# Designing a minibinder against an LprI family protein

The target was a lysozyme inhibitor LprI family protein from Pseudomonadaceae.

Target sequence: MNTKEKTSIALLILALPLLGQATENPCTEIKVSQHVAQCAKYRKDKSDTLLNLTYKNTFEKIKIQYINHSKLSRQYTETLKTAQRAWLRLRDADCKLEAFQIEETAEAYQTTLDNCTTKLNYDRIKFLDEVTANI

Starting minibinder: QSMTFEELVDLVAERAGISREEAEQKVEILARFLLPKGESPESRRFSPSQAEAILQAVEASGGNSERLEEFALLAAKIFRRDQ

Predicted structure:
Amino acid sequence: MNTKEKTSIALLILALPLLGQATENPCTEIKVSQHVAQCAKYRKDKSDTLLNLTYKNTFEKIKIQYINHSKLSRQYTETLKTAQRAWLRLRDADCKLEAFQIEETAEAYQTTLDNCTTKLNYDRIKFLDEVTANI
Amino acid sequence: QSMTFEELVDLVAERAGISREEAEQKVEILARFLLPKGESPESRRFSPSQAEAILQAVEASGGNSERLEEFALLAAKIFRRDQ
């Protein structure tokens, strides 16, 4: 149990509302090239957050379902970790492949990487949800 | 057959049927998005296929700046190929 988190309750409460209110969605209006890139990054960051949450929930669901079968639990979670690490490498390689013909220093390059990552993240989220759908 | 930024703006304004000011804004956004970091759109020339790609992105966006991103990404591969 982390007592520092309890003693910082007022700071956490203040930070959470302010951060949410300070975060502007850059996708609402595009007037300069930076807005295009910022919008893609915003969507990618949201998809990364959801992917990480989904992975964590998948991991915990396995741990709970196999609480009385510790060897199988470790084997299953190790298989999940191995699959996730391999998939992340494939995702990043595939997105670089998609962007290969684009000048690497142009805003279009990183935007293409971010949009590709977002698409693949949502596909992976669906897959992870399906892995444990019957648990 | 290459053209300057100013010639491209004029072409886009005429072909897309928009004001020169709007054409300049959209062409600058697209060119800055597509060009290597540090290159100024105003100081370079555009090949015929680069110019056509920018024109098509402006026309397909239909005055909707939110769709400009979609069509700019389609143009990005043409830009490098014709560098």
């Amino acid at each position: 149990m982390n007592t520092k988190e309890k003693t910082s309750i007022a700071l956490l409460i203040l930070a959470l509302p302010l951060l949410g209110q300070a975060t502007e969605n850059p996708c609402t209006e595009i007037k300069v090239s930076q807005h295009v890139a910022q919008c893609a990054k915003y969507r990618k960051d949201k998809s990364d957050t959801l992917l990480n949450l989904t992975y964590k929930n998948t991991f915990e669901k396995i741990k709970i379902q196999y609480i009385n079968h510790s060897k199988l639990s470790r084997q299953y979670t190790e298989t999940l970790k191995t699959a996730q690490r391999a998939w992340l490498r494939l995702r990043d390689a595939d997105c670089k492949l998609e962007a290969f013909q684009i000048e690497e220093t142009a805003e279009a390059y990183q935007t293409t990487l971010d949009n590709c990552t977002t698409k693949l993240n949502y596909d992976r989220i669906k897959f992870l949800d399906e892995v444990t759908a019957n648990i | 057959q290459s053209m300057t930024f100013e010639e491209l703006v004029d072409l886009v304004a005429e072909r897309a049927g928009i004001s020169r000011e709007e054409a300049e804004q959209k062409v600058e956004i697209l060119a800055r998005f597509l060009l290597p970091k540090g290159e100024s759109p105003e100081s370079r020339r555009f090949s015929p296929s680069q110019a056509e790609a920018i024109l098509q992105a402006v026309e397909a966006s239909g005055g909707n700046s939110e769709r400009l991103e979609e069509f700019a990404l389609l143009a990005a591969k043409i830009f490098r190929r014709d560098q």

All structures and effects on binding described here were computed, and none was measured.

## Helix 2 of the binder

The first candidate, Phe33→Thr, underperformed in silico against the starting design, which served as the initial reference. In the binder's helix 2, Phe33 had rested against target Val36, Glu107, Ala108 and Thr111, while its backbone hydrogen-bonded to those of Glu107 and Ala108. With threonine, the binder could not be placed reliably on the target. A short, polar side chain probably could not cover the surface that the ring had covered.

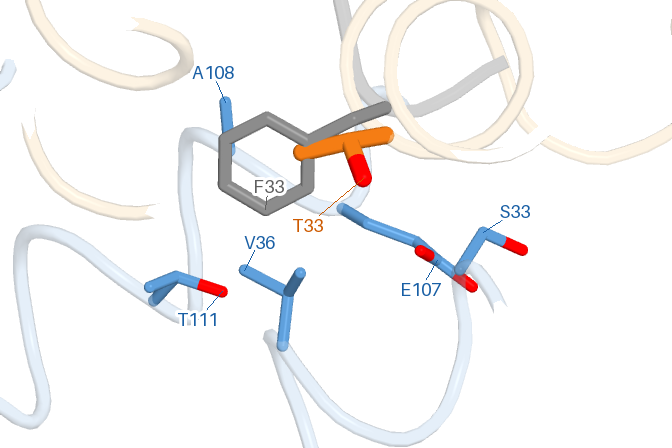
Binder Phe33→Thr near target Val36, Glu107, Ala108 and Thr111, with the old side chain gray, the new one orange and target residues blue. Here and below, any dashes link polar atoms that lie close in one sampled model; the text counts only contacts that most of the models share.

The combination of Arg32→Tyr, Phe33→Trp and Lys37→Glu was expected to be a weaker binder. Binder Arg32 had only grazed target Ser33 and Glu107, whereas Lys37, in the following loop, had lain against target Thr105 and hydrogen-bonded to it through the backbone. No dependable complex was predicted. Tryptophan may have been too bulky, or glutamate unwelcome near the target's acidic residues, but these effects could not be separated.

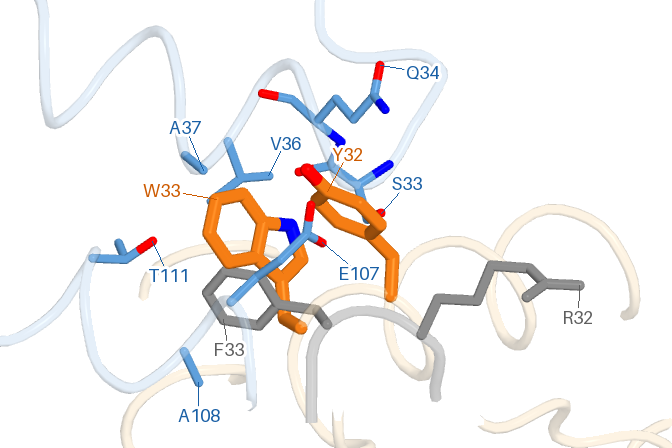
Phe33→Trp and Arg32→Tyr, with the variant laid onto the earlier design's pose, near target Ser33, Val36, Glu107 and Thr111.

Phe33→Leu also came out behind in the prediction. Leucine kept the position hydrophobic, yet the binding mode became uncertain. This suggested that the patch around target Val36 and Ala108 needed the size or flat face of the phenyl ring as well as its nonpolar character.

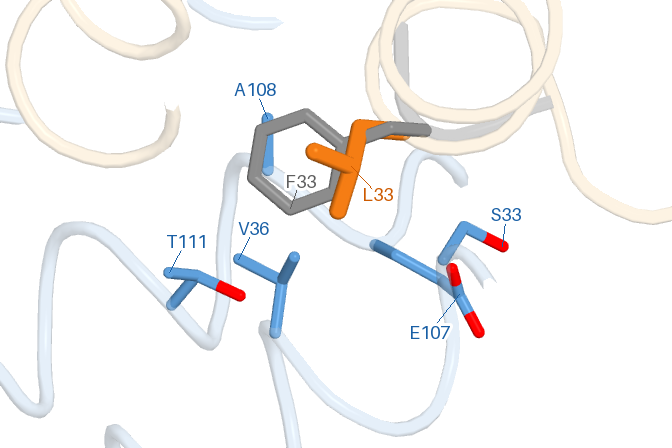
Phe33→Leu beside target Val36, Glu107, Ala108 and Thr111.

## Helix 4, helix 2 and the terminal loop

Glu66→Val left the predicted affinity about unchanged. This residue of the binder's helix 4 had brushed target Cys27, and valine brushed target Ile30 instead, while binder Phe33 added a contact with target Ser33. Neither side chain at position 66 engaged the target much, which may explain why removing the charge mattered so little. The starting design remained the reference.

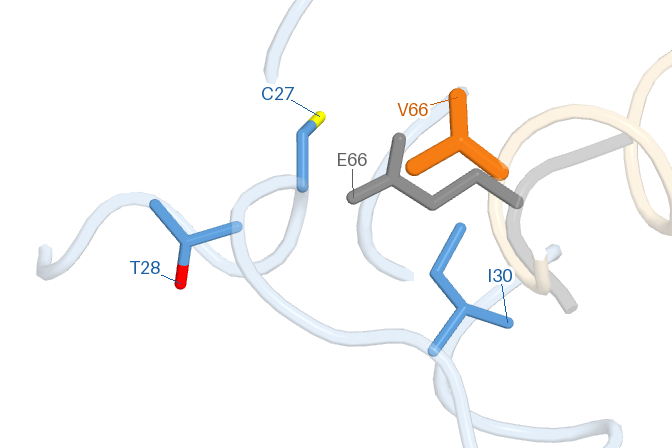
Glu66→Val near target Cys27, Thr28 and Ile30.

A candidate with Arg32→Leu, Leu34→Met and Arg80→His was level with the reference by the score and was not retained. Binder positions 32 and 34 stayed marginal to the interface. In the terminal loop, Arg80 had lain along target Gln101, Ile102 and Glu103. Histidine kept the latter two contacts and moved the hydrogen bond from the backbone of Ile102 to that of Glu103. Binder Leu73 traded target Ala108 for Asn115, and binder Lys77 left target Gln101 for a salt bridge with Glu98. The gains and losses may have balanced.

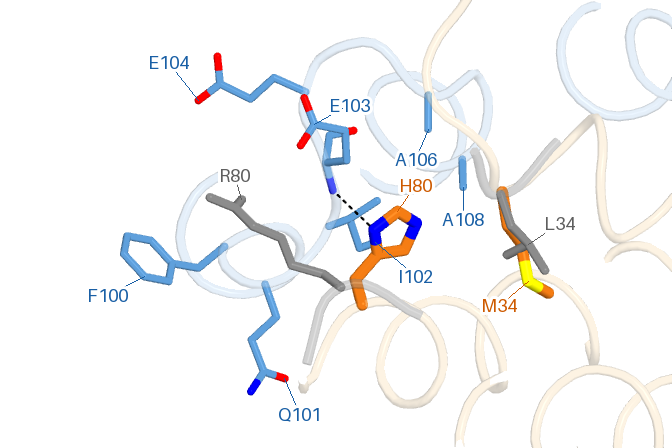
Arg80→His and Leu34→Met with target Gln101, Ile102, Glu103, Ala106 and Ala108.

Phe33→Val was expected to reduce affinity. No convincing arrangement of the two proteins emerged. Like threonine, valine is short and branched close to the backbone, so it probably could not span the surface between target Val36 and Thr111, even without a polar group.

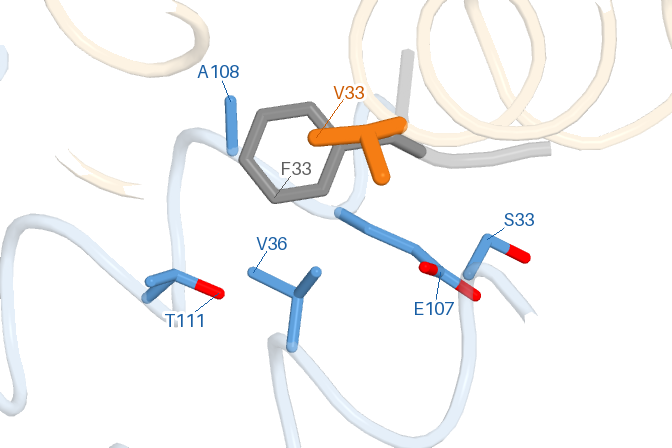
Phe33→Val facing target Val36, Glu107, Ala108 and Thr111.

Together, Phe33→Leu, Glu66→Tyr and Glu69→Leu were inferior by the score. Binder Glu69, in helix 4, had touched target Val36 and formed a salt bridge with Arg43, but the variant's pose was too doubtful to show what replaced these contacts. Since Phe33→Leu alone had been enough to unsettle the complex, this candidate said little about the other two substitutions.

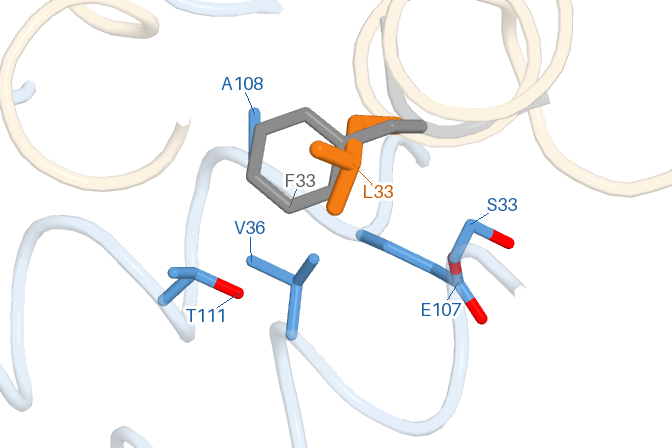
Phe33→Leu, one of this candidate's substitutions, near target Val36, Ala108 and Thr111.

With Leu34→Phe, the design was expected to be a weaker binder. Leu34, in helix 2, had made only glancing contact with target Ala106 and Ala108, yet phenylalanine left the docking unresolved. Such light contacts did not explain the loss, although a larger ring might have disturbed the binder's own packing next to Phe33.

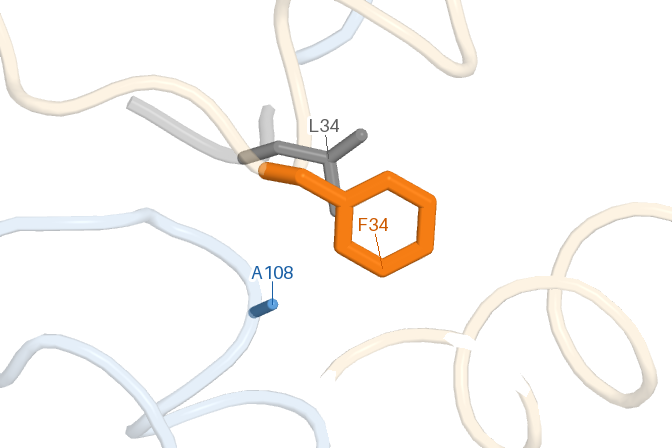
Leu34→Phe near target Ala108.

Glu69→Val outperformed the reference in silico by a wide margin. Valine gave up the salt bridge with target Arg43, kept the contact with Val36 and added Ile30 and Cys39. These nonpolar neighbours probably suited a compact hydrocarbon better than a carboxylate, which is costly to strip of water.

The surrounding interface shifted too. Binder Ile29 met target Ile30, binder Ser65 hydrogen-bonded to the backbone of target Thr28, and binder Glu66 settled against target Cys27. Further along helix 4, Leu73, Ala76 and Lys77 lost their respective contacts with target Ala108, Ile102 and Gln101. This candidate became the reference.

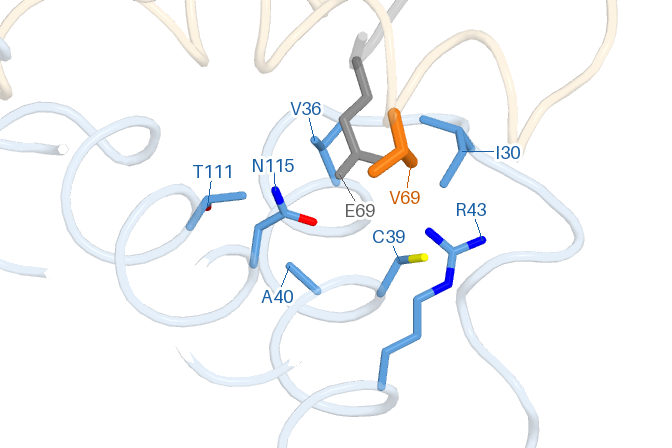
Glu69→Val among target Ile30, Val36, Cys39 and Arg43.

On that background, Leu34→Val came out far behind in the prediction. Valine skimmed target Ala106 and Ala108 much as leucine had, so the local contacts offered no explanation. Elsewhere, binder Leu73 regained target Ala108, while binder Ala76 and Arg80 engaged target Ile102. However, the newly acquired contacts with target Cys27, Thr28 and Ile30 disappeared. The binder seemed to have slipped back toward its earlier position.

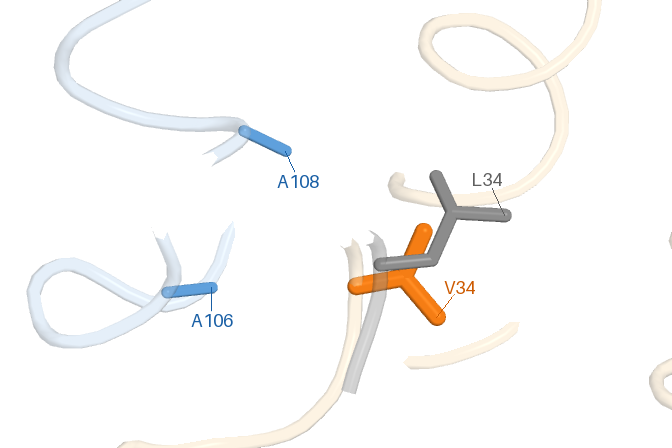
Leu34→Val near target Ala106 and Ala108.

Leu34→Val combined with Phe71→Tyr and Arg80→Gly performed about as well as the reference in silico and was not carried forward. Binder position 71, in helix 4, had no lasting target contact with either ring, and glycine kept only a trace of Arg80's contact with target Gln101. Binder Phe33 reached target Ala37. Binder Ser65 moved from target Thr28 and Ile30 to Cys27, which binder Glu66 no longer leaned on. The penalty for Val34 evidently depended on context, though it was unclear which partner substitution offset it.

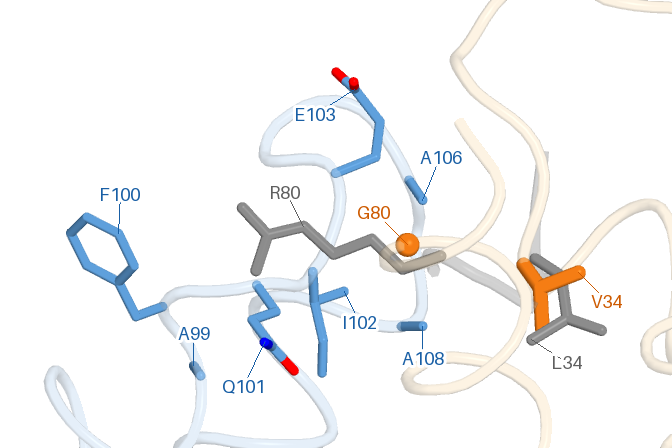
Arg80→Gly and Leu34→Val with target Gln101, Ile102, Glu103, Ala106 and Ala108.

## Helix 4 and the target loop around Thr28

Ser65→Gly was expected to enhance affinity. Binder Ser65 had sat against target Thr28 and Ile30 and hydrogen-bonded to the backbone of Thr28. Glycine lost that bond and only lightly touched Cys27, Thr28 and Ile30. The contacts did not account for the improvement, but they suggested that the hydrogen bond was dispensable. The glycine variant became the reference.

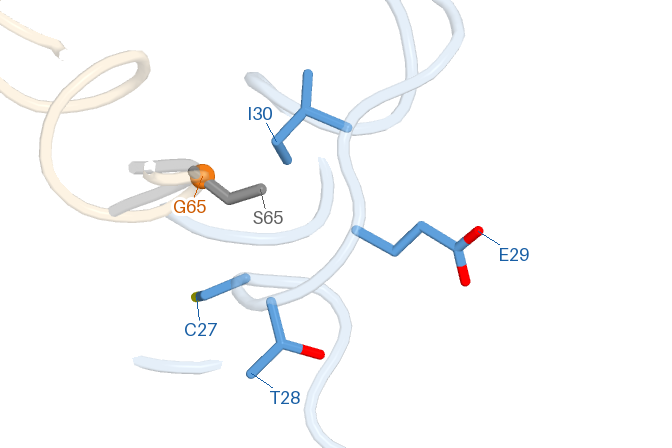
Ser65→Gly beside target Cys27, Thr28, Glu29 and Ile30.

The next candidate, with Gly65→Ser, Leu68→Phe and Asp82→Glu, was superior by the score. Serine restored the hydrogen bond to target Thr28. Phe68, in helix 4, lay against target Ile30 as leucine had, perhaps offering a broader nonpolar face. Glu82, in the terminal loop, just reached target Glu103, whereas aspartate had made no persistent contact. Binder Ile29 also gained target Ser33, and binder Lys77 pressed against target Glu98 while approaching the like-charged Lys119.

All three substitutions entered the new reference. Because serine simply reversed the previous step, the advance over the earlier Ser65 design belonged to Phe68 and Glu82 as a pair, with their individual shares unknown.

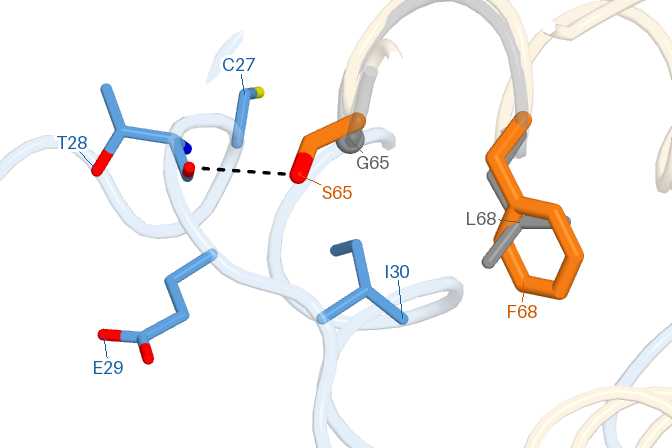
Gly65→Ser and Leu68→Phe beside target Cys27, Thr28, Glu29 and Ile30.

## Helix 2, the adjoining loop and helix 4

Lys37→Arg made no appreciable difference to the predicted affinity, and lysine stayed. Arginine preserved the positive charge, the contact with target Thr105 and the hydrogen bond between their backbones, although another hydrogen bond to Thr105 was lost. An interaction made largely through the main chain could plausibly accommodate either side chain.

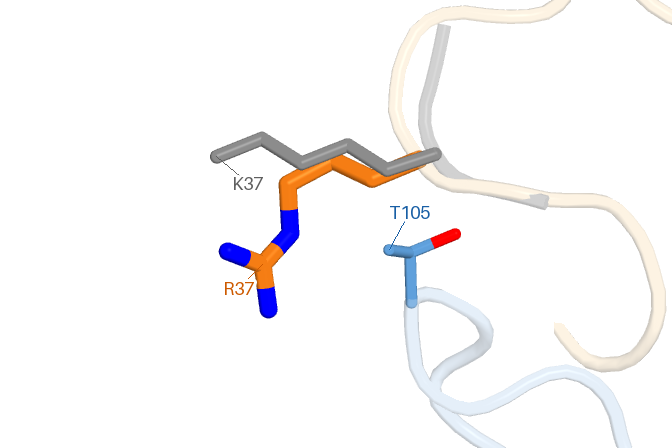
Lys37→Arg next to target Thr105.

The Leu34→Trp candidate underperformed in silico. Despite its size, tryptophan still only grazed target Ala106 and Ala108. The one other change, binder Lys77 moving away from target Lys119, should if anything have eased repulsion. The contacts again left a result at position 34 unexplained.

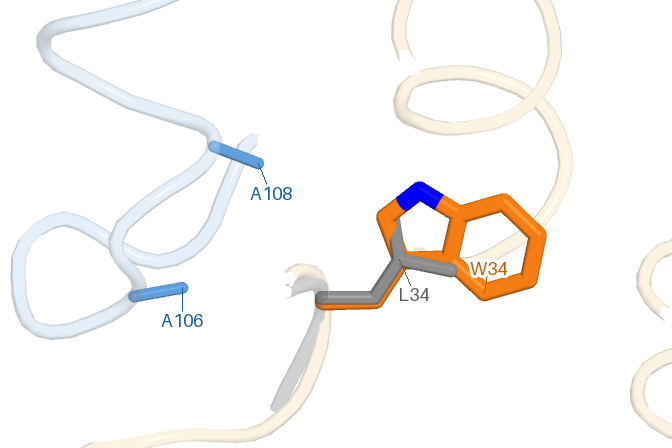
Leu34→Trp near target Ala106 and Ala108.

Leu35→Phe, Phe68→Met and Phe79→Tyr together were expected to reduce affinity sharply. Among these binder residues, Phe68 had covered target Ile30, loop residue Leu35 had brushed target Ala106, and Phe79 had stayed largely clear of the target. The variant gave no trustworthy complex. Losing the ring at position 68 may have contributed, but leucine had served there earlier, and the two loop substitutions could equally have disturbed the binder's shape.

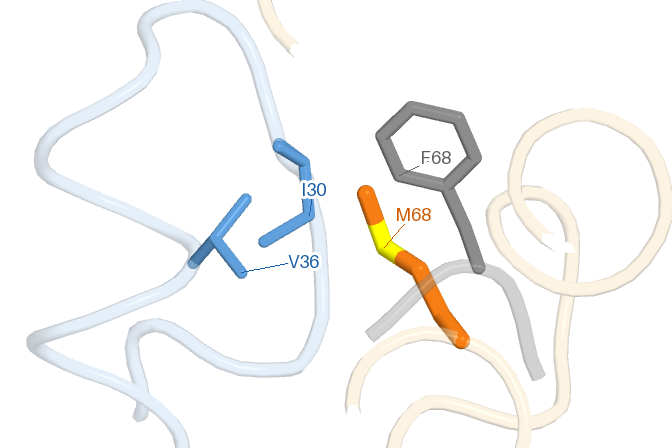
Phe68→Met near target Ile30 and Val36.

A candidate carrying Arg32→Val, Lys37→His and Lys77→Arg came out behind in the prediction. Binder Val32 sat more firmly against target Ser33 but lost arginine's faint contact with Glu107. His37 retained lysine's interactions with target Thr105. Arg77 kept the salt bridge to target Glu98 and remained near Lys119, but no longer lay closely against Glu98. Reduced positive charge near the target's glutamates was one possible cause, though no substitution was isolated.

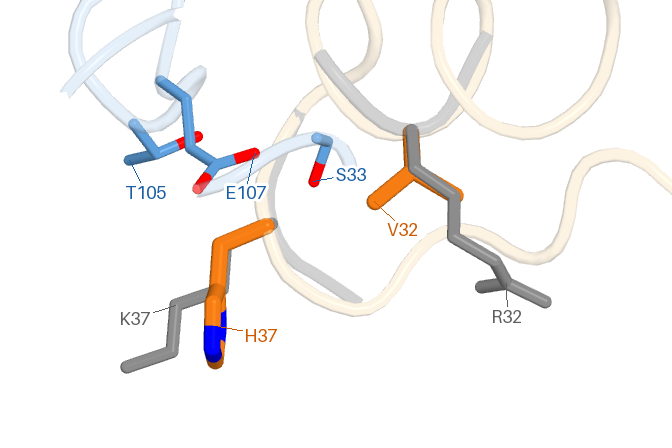
Lys37→His and Arg32→Val with target Ser33, Thr105 and Glu107.

Pro36→Arg came out even with the reference in the prediction and was not adopted. Proline, in the binder's loop after helix 2, had rested on target Glu103. Arginine kept that contact and added a salt bridge to the same residue. Water may have screened the charge pair, or the loss of proline's rigidity may have cancelled its benefit.

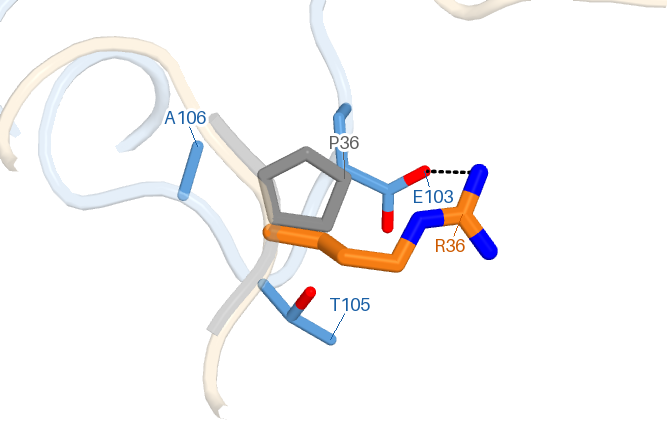
Pro36→Arg near target Glu103, Thr105 and Ala106.

## The interface as a whole

The best design differed from the start by Leu68→Phe, Glu69→Val and Asp82→Glu. It was expected to be a much stronger binder, and its interface was predicted with confidence.

Final minibinder: QSMTFEELVDLVAERAGISREEAEQKVEILARFLLPKGESPESRRFSPSQAEAILQAVEASGGNSERFVEFALLAAKIFRREQ

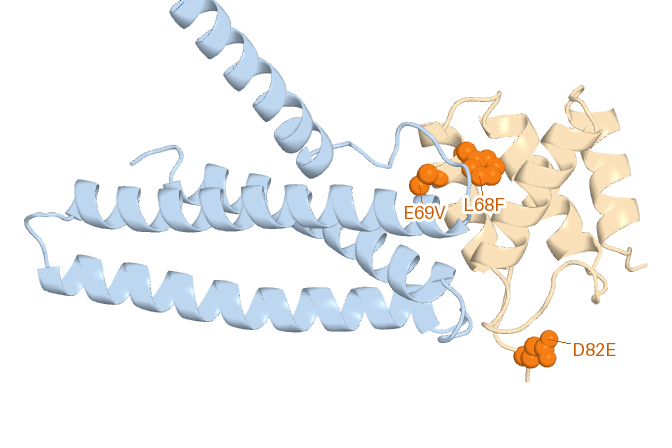
The whole final complex, with the target pale blue, the binder pale orange and the side chains that differ from the start as orange spheres.

The predictions favored two hydrophobic anchors. One was phenylalanine at binder position 33, against target Val36, Glu107, Ala108 and Thr111. The other was a small nonpolar residue at position 69, with valine meeting target Ile30, Val36 and Cys39. Binder Ile29 and Phe68 extended the cover over target Ile30, while binder Leu73 lay against target Thr111 and Asn115.

Around these anchors, the favored design used polar contacts. Binder Ser65 bonded to target Thr28, although glycine was also accepted there, and binder position 37 held target Thr105 with either lysine or arginine. Binder Lys77 paired with target Glu98. Binder Arg81, which was never varied, hydrogen-bonded to the target backbone from Phe100 to Ile102 and formed a salt bridge with Glu104.

The predictions argued against shrinking Phe33, keeping glutamate at position 69, or replacing Leu34 with an aromatic residue or with valine alone. They also gave no reason to pursue salt bridges for their own sake: adding one to target Glu103 brought no computed benefit, and the clearest computed gain from a single substitution came when the bridge to target Arg43 gave way to nonpolar contact.